A nanobody against a Saccharopolyspora zinc-finger protein

A tryptophan on one of the target's helices stood out at this site, because all three binding loops of the starting nanobody touched it. The target was a zinc-finger protein from Saccharopolyspora, or possibly a single domain of it. Every structure and outcome here came from a computer prediction, and none from an experiment.

The target sequence: MVTSGHFWLPVAADGARARHAFRGRRWEGERVSEAVCGQTLPLAQPSEMDWITFKTCDECWRLLLVEAGISPEAVNAYVSEGG

The starting nanobody: QVQLQESGGGLVQPGGSLRLSCAASGFLLLLDGVYWVRQAPEKGLEWVSTIKIILGEIYYKDSVKGRFTVSRDNAKNTLYLQMNSLKPEDAAQYYCAKEKGFSEGSENNMERLKYRGQGTQVTVSS

Folding the sequences together gives this model.
Amino acid sequence: MVTSGHFWLPVAADGARARHAFRGRRWEGERVSEAVCGQTLPLAQPSEMDWITFKTCDECWRLLLVEAGISPEAVNAYVSEGG
Amino acid sequence: QVQLQESGGGLVQPGGSLRLSCAASGFLLLLDGVYWVRQAPEKGLEWVSTIKIILGEIYYKDSVKGRFTVSRDNAKNTLYLQMNSLKPEDAAQYYCAKEKGFSEGSENNMERLKYRGQGTQVTVSS
């Protein structure tokens, strides 16, 4: 399987808190990046508990599952469980 | 039904190794994230490691990097936590938890882990 590479990061911005996926590898000093879901978000060092307490961005999740070859129907059913 | 079952805990000396298992059923391990977390008597819940969906990286708490390794056996729908160079501060009840289904708003962090196993005890003594 060929991978495109991405990383996940808990992000707190503008009152919202979620784990988002970002393309490529995290680069030292990068302060802002566009998430897989299309939002432009700040990159900072999260606290370790942010990995547990923040919700997962469903759009990032959905897009990565579709890119991995999971059918859109199965993705929509799985992701629509909420979160 | 979503179920997770941890096993492989035990008593080891400092510097020893253990491998924990997390057998999962009722969900597609490949399509979800799974967390390793631990709880010790005098501490609250601590995050240990997270594995994300097929193409994601594995993430570790800083103090366990280089000592702990997560791996996955997709045929058995089972996740492993290989723990090397164990220290007294690693002693805890270890849980695996399904990421999709975390509960917001709970006052108790253990209750936020809606889908988790019963845990397996790791004891480190000199």

That tryptophan was the target's Trp61. The nanobody's loops, CDR1 to CDR3, also reached the target's aromatic Trp8 and Tyr78 and its charged Arg19 and Asp58, while the framework lay against a target helix bearing Glu48, Trp51 and Ile52. Numbering ran sequentially along each chain, with no antibody scheme. Every edit was made in the binder, and each design was compared with its parent, the best design up to that point.

Design 1. We begin in CDR3 with phenylalanine 102 to glycine, and computed binding went up. The ring had rested on the target's Ile52, whereas glycine made no lasting contact. Elsewhere, binder Leu45 gained the target's Met49, and binder Tyr35 let go of the target's Trp51. Removing a bulky ring may have let the nanobody settle differently on that helix. This design became the parent.

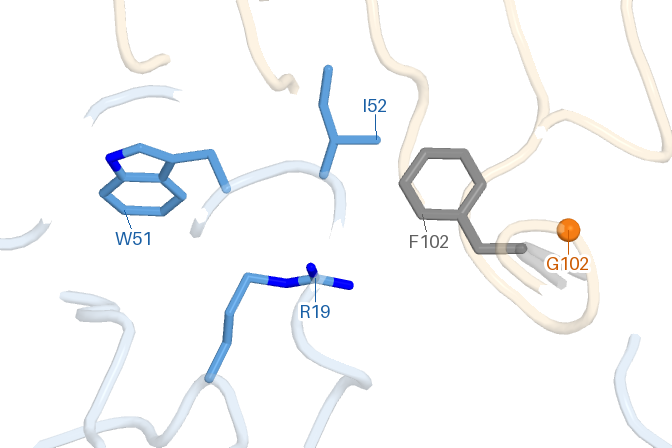
Phenylalanine 102 to glycine, with the old side chain in gray, the new residue in orange and target Arg19, Trp51 and Ile52 in blue. These views use one predicted model apiece and draw its polar contacts as dashes; the text follows the consensus of the predictions, so the two can differ.

Design 2. Glutamate 99 to aspartate, also in CDR3, left predicted affinity about the same. The shorter acid kept the salt bridge to target Arg19 and the hydrogen bond to target Thr56, but no longer lay against Arg19 or Trp61. Binder Lys52 added a hydrogen bond to Thr56. Keeping the acidic group was apparently enough, and the parent stayed.

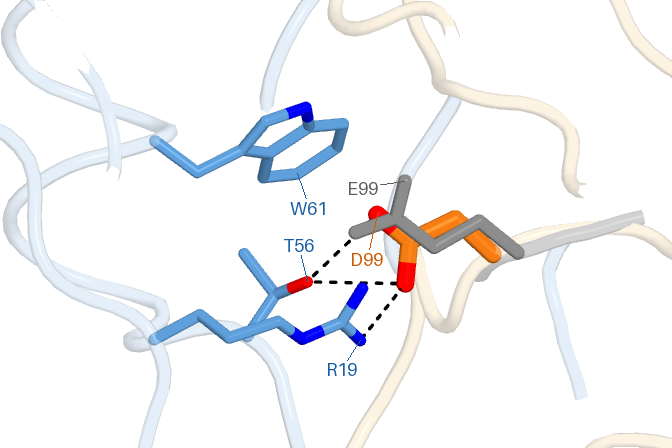
Glutamate 99 to aspartate, beside target Arg19, Thr56 and Trp61.

Design 3. With leucine 55 to serine in CDR2 and lysine 100 to proline in CDR3, the design came out far behind in the prediction. The leucine had touched target Leu64. The lysine had formed a salt bridge with target Asp58, lain along the target's Trp61, Tyr78, Val79 and Gly82, and hydrogen-bonded to the Val79 backbone. The variant could not be placed reliably on the target. Lost hydrophobic contact, lost charge or proline's stiff backbone might each have contributed, and neither edit was kept.

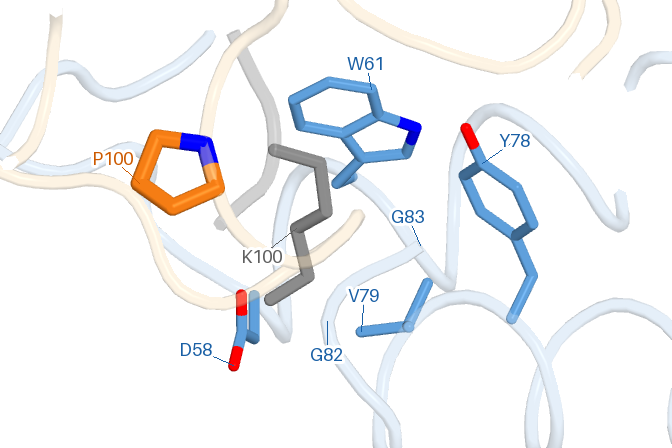
Lysine 100 to proline, overlaid on the parent's pose near target Asp58, Trp61, Tyr78 and Val79.

Design 4. Tyrosine 59 to histidine, in CDR2, was expected to reduce affinity. Tyrosine had touched the target's Trp8 and Trp51 and hydrogen-bonded to the Trp8 backbone. Histidine held only Trp51, and binder Lys61 also lost its packing against target Glu48. The smaller ring probably lacked the reach to span both tryptophans, so tyrosine stayed.

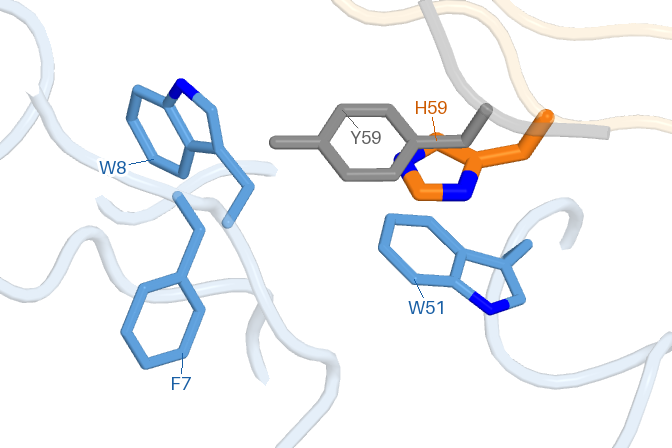
Tyrosine 59 to histidine, with target Phe7, Trp8 and Trp51.

Design 5. Isoleucine 54 to arginine in CDR2 came together with glutamate 99 to aspartate, and computed binding went down sharply. The isoleucine had nestled among the target's Leu65, Ala68 and Ile70, and no dependable structure emerged for the new complex. Since the aspartate alone had been neutral, suspicion fell on the arginine, a long, charged side chain at a hydrophobic patch. Both edits were dropped.

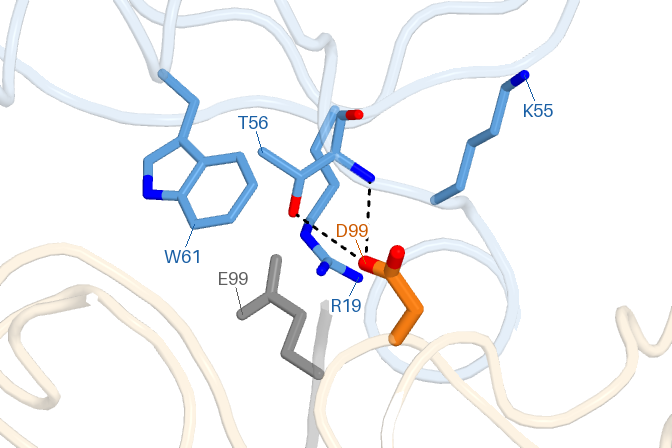
Glutamate 99 to aspartate, among target Arg19, Lys55, Thr56 and Trp61.

Design 6. The design with lysine 52 to isoleucine, in CDR2, was expected to be a weaker binder. Lysine had touched target Trp8 while sitting near the like charge of target Arg19. Isoleucine kept Trp8 and removed that charge, so the local contacts did not explain the decline. Binder Tyr35 now leaned on Arg19, but binder Leu45 left target Met49, and binder Asp62 lost its backbone hydrogen bond to target Glu48, perhaps reflecting a wider shift. The parent stood.

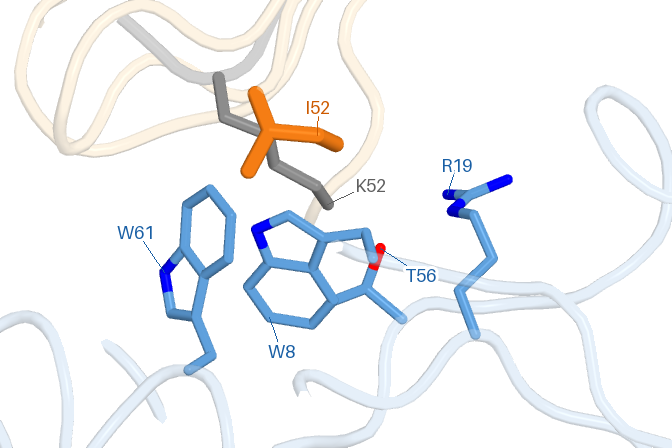
Lysine 52 to isoleucine, near target Trp8, Arg19, Thr56 and Trp61.

Design 7. Lysine 100 to threonine was expected to reduce affinity greatly. The prediction could not settle on a bound arrangement. Short and uncharged, threonine could not replace the salt bridge to target Asp58 and was unlikely to stretch along the target's Trp61 and Tyr78. Replacing this lysine was thus enough by itself for a large predicted loss, and the edit was discarded.

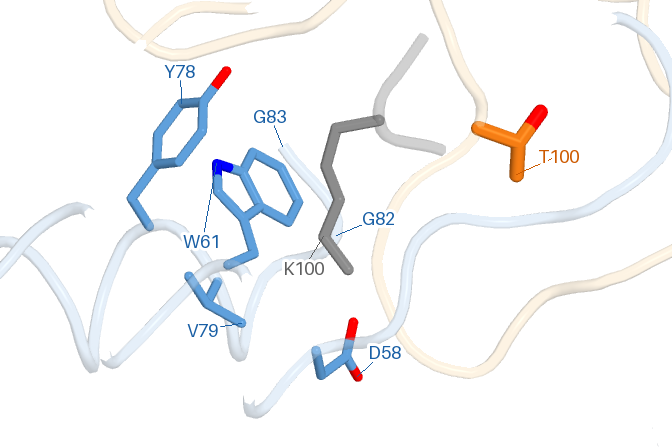
Lysine 100 to threonine, with target Asp58, Trp61, Tyr78 and Val79.

Design 8. Lysine 52 to isoleucine, paired with isoleucine 54 to valine, came out behind in the prediction. Position 52 still touched target Trp8, and binder Leu45 again lost target Met49. Valine kept the target's Leu65 but traded its Ala68 and Ile70 for Leu64. The edit at 52 had already fallen behind alone, so we could say only that valine did not rescue it. Neither went forward.

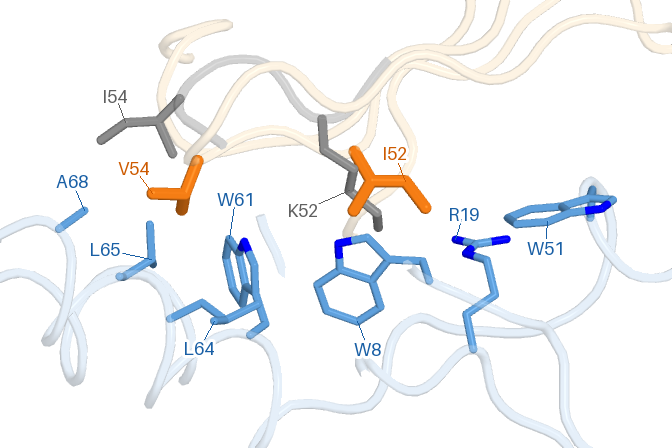
Lysine 52 to isoleucine and isoleucine 54 to valine, with target Trp8, Arg19, Leu64, Leu65 and Ala68.

Design 9. After threonine 50 to leucine in CDR2 and asparagine 108 to threonine in CDR3, computed binding went far down. The original threonine had only grazed target Trp51, and the asparagine had brushed target Met49 and Thr53. With no trustworthy structure for the variant, those faint contacts did not explain the loss or single out an edit. The parent was retained.

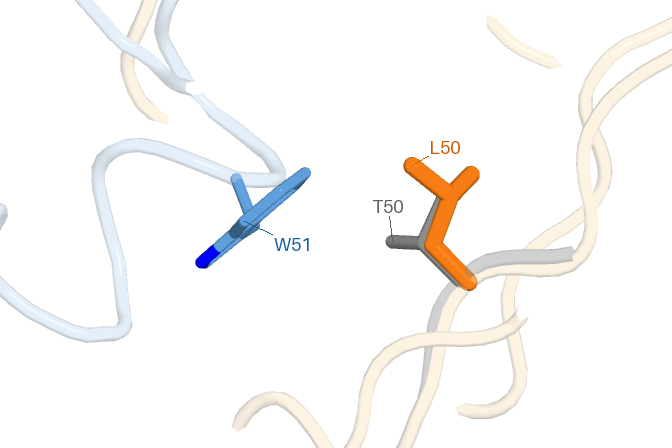
Threonine 50 to leucine, overlaid on the parent's pose beside target Trp51.

Design 10. Aspartate 32 to isoleucine in CDR1 and glutamate 99 to valine in CDR3 gave what was expected to be a much weaker binder. The aspartate had touched target Trp61 and hydrogen-bonded to target Tyr78, and the glutamate had engaged target Arg19 and Thr56. The variant's position on the target was uncertain. Hydrocarbon side chains could supply none of those polar bonds, a plausible cause, although the edits' shares could not be separated. Both were set aside.

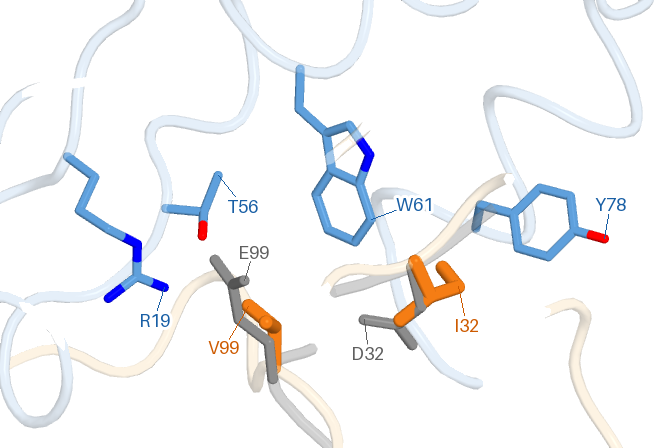
Aspartate 32 to isoleucine and glutamate 99 to valine, with target Arg19, Thr56, Trp61 and Tyr78.

Design 11. Tyrosine 35 to phenylalanine, in CDR1, was expected to enhance affinity. Removing the hydroxyl cost a hydrogen bond to target Arg19, but the ring stayed against target Ile52, and the backbone of binder Leu28 gained a hydrogen bond to target Tyr78. Hydrophobic contact seemed to matter more at this position than the polar bond. This design became the parent, with Gly102 carried along.

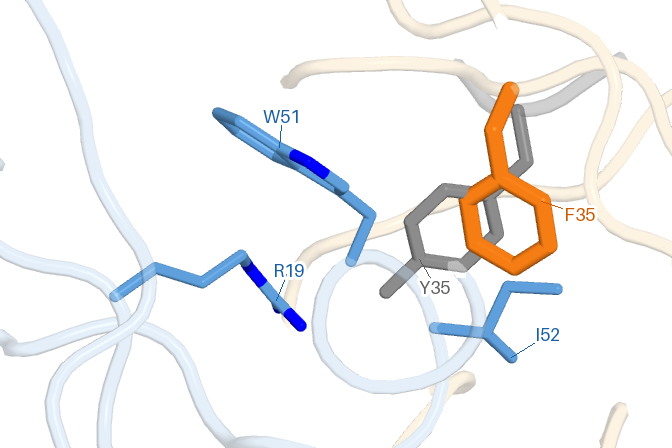
Tyrosine 35 to phenylalanine, beside target Arg19, Trp51 and Ile52.

Design 12. Lysine 114 to tryptophan, in CDR3, put the design far behind in the prediction. The lysine had made no consistent contact with the target, and the variant could not be placed with confidence, so the contacts offered no explanation. The large ring might have disturbed the loop's own shape. Lysine stayed.

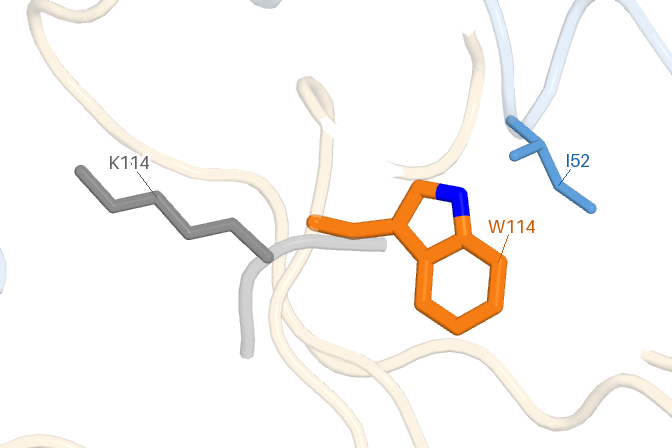
Lysine 114 to tryptophan, overlaid on the parent's pose with target Ile52.

Design 13. With lysine 100 to aspartate, computed binding went down steeply. In this parent the lysine paired with target Asp58 and lay against target Trp61. No reliable complex was obtained, but the edit would have set one negative charge near another, probably turning attraction into repulsion. It was not kept.

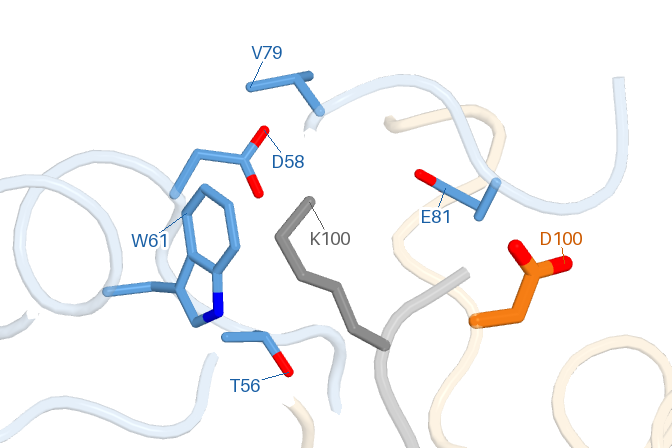
Lysine 100 to aspartate, overlaid on the parent's pose near target Thr56, Asp58 and Trp61.

Design 14. Glutamate 57 to arginine, in CDR2, was expected to reduce affinity by a wide margin. The glutamate had rested against target His6 and hydrogen-bonded to it, while the variant had no well-defined placement. Arginine, larger and a hydrogen-bond donor, may have been unable to fill the acid's role as an acceptor. The parent remained.

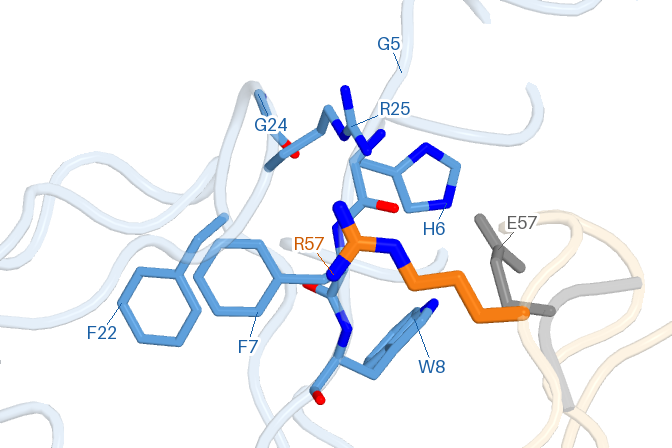
Glutamate 57 to arginine, overlaid on the parent's pose near target His6, Phe7, Trp8 and Arg25.

Design 15. Glycine 105 to serine, in CDR3, came out about level in the prediction. Glycine had shared a backbone-to-backbone hydrogen bond with target Thr53, and serine made no persistent contact. That bond seemed dispensable, but with nothing gained the parent stayed.

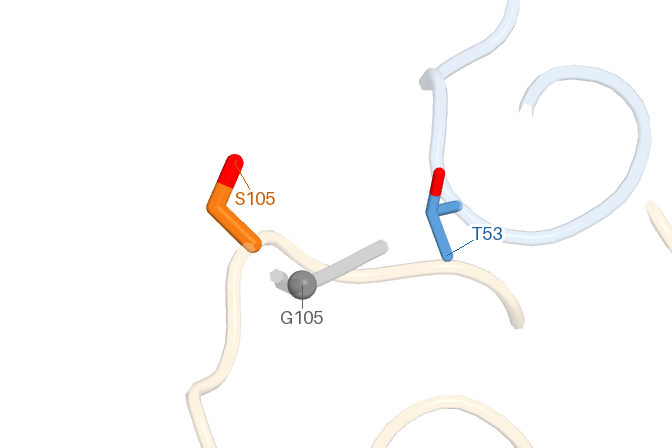
Glycine 105 to serine, with target Thr53.

Design 16. The design with phenylalanine 35 to isoleucine in CDR1 and methionine 110 to isoleucine in CDR3 was expected to be a stronger binder. Position 35 still met target Ile52, now joined there by binder Leu45, although binder Leu28 lost its hydrogen bond to target Tyr78. Position 110 had no stable target contact before or after. A smaller residue at 35 might have made room for Leu45, but neither edit was tested alone. Both passed into the new parent.

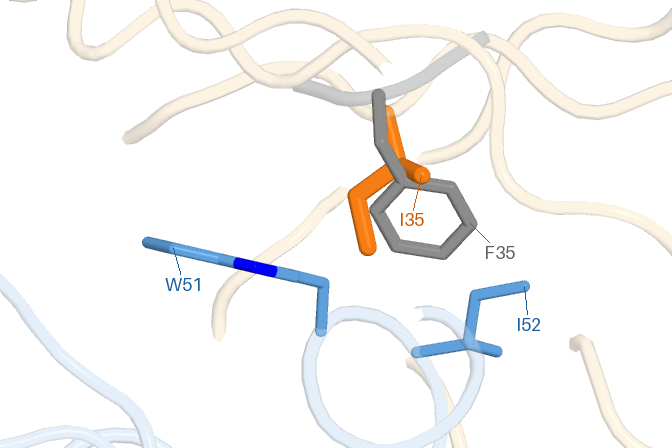
Phenylalanine 35 to isoleucine, beside target Trp51 and Ile52.

Design 17. Lysine 100 to aspartate, now made on this parent, came out far behind in the prediction. The lysine had bridged to target Asp58 and touched target Trp61 and Tyr78, and once more the variant yielded no credible complex. The likely need for a long, positive side chain had outlasted the changes elsewhere, and lysine was retained.

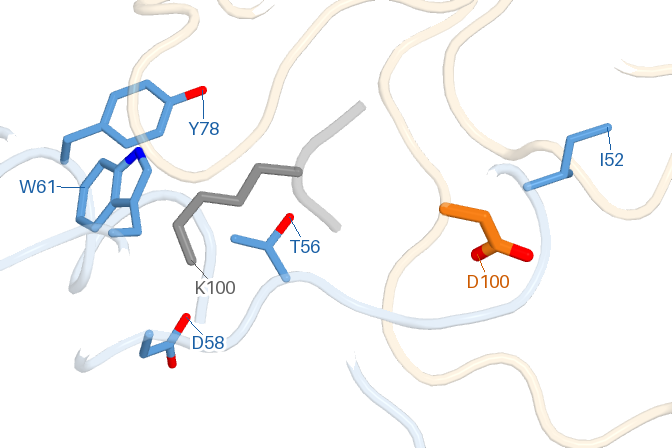
Lysine 100 to aspartate, overlaid on the parent's pose near target Asp58, Trp61 and Tyr78.

The best overall was design 16, which differed from the start by tyrosine 35 to isoleucine, phenylalanine 102 to glycine and methionine 110 to isoleucine. It was expected to be a much stronger binder than the starting nanobody, though its interface was predicted with only moderate confidence.

The final sequence: QVQLQESGGGLVQPGGSLRLSCAASGFLLLLDGVIWVRQAPEKGLEWVSTIKIILGEIYYKDSVKGRFTVSRDNAKNTLYLQMNSLKPEDAAQYYCAKEKGGSEGSENNIERLKYRGQGTQVTVSS

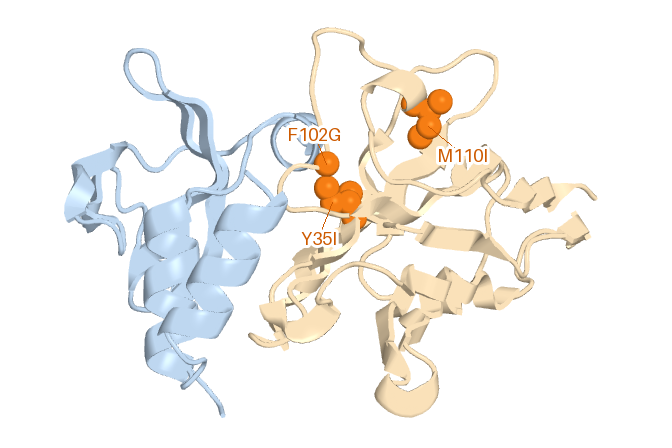
The whole final complex, with the target in pale blue, the binder in pale orange and the side chains that differ from the start as orange spheres.

So what did this target want from a binder? Around its Trp61, the predictions favored matched charges: a lysine at binder position 100 for target Asp58, and an acid of either length at 99 for target Arg19. Binder Leu31 and Ile54 covered the target's hydrophobic Leu65 and Ile70, and binder Asp32 bonded to target Tyr78, though none of these was edited alone. Toward the target's N-terminus, the predictions preferred binder Tyr59 spanning the target's Trp8 and Trp51, binder Glu57 at the target's His6, and binder Lys52 despite its positive neighbor.

Against the target's Ile52, they favored a nonpolar side chain at binder position 35, supported by the framework's Val37, Leu45 and Trp47, with glycine in place of a ring at 102. They argued against reversing the binder's charge at 57 or 100, shortening the side chain at 59 or 100, putting tryptophan at 114 and, probably, bringing a charge to the hydrophobic patch through position 54.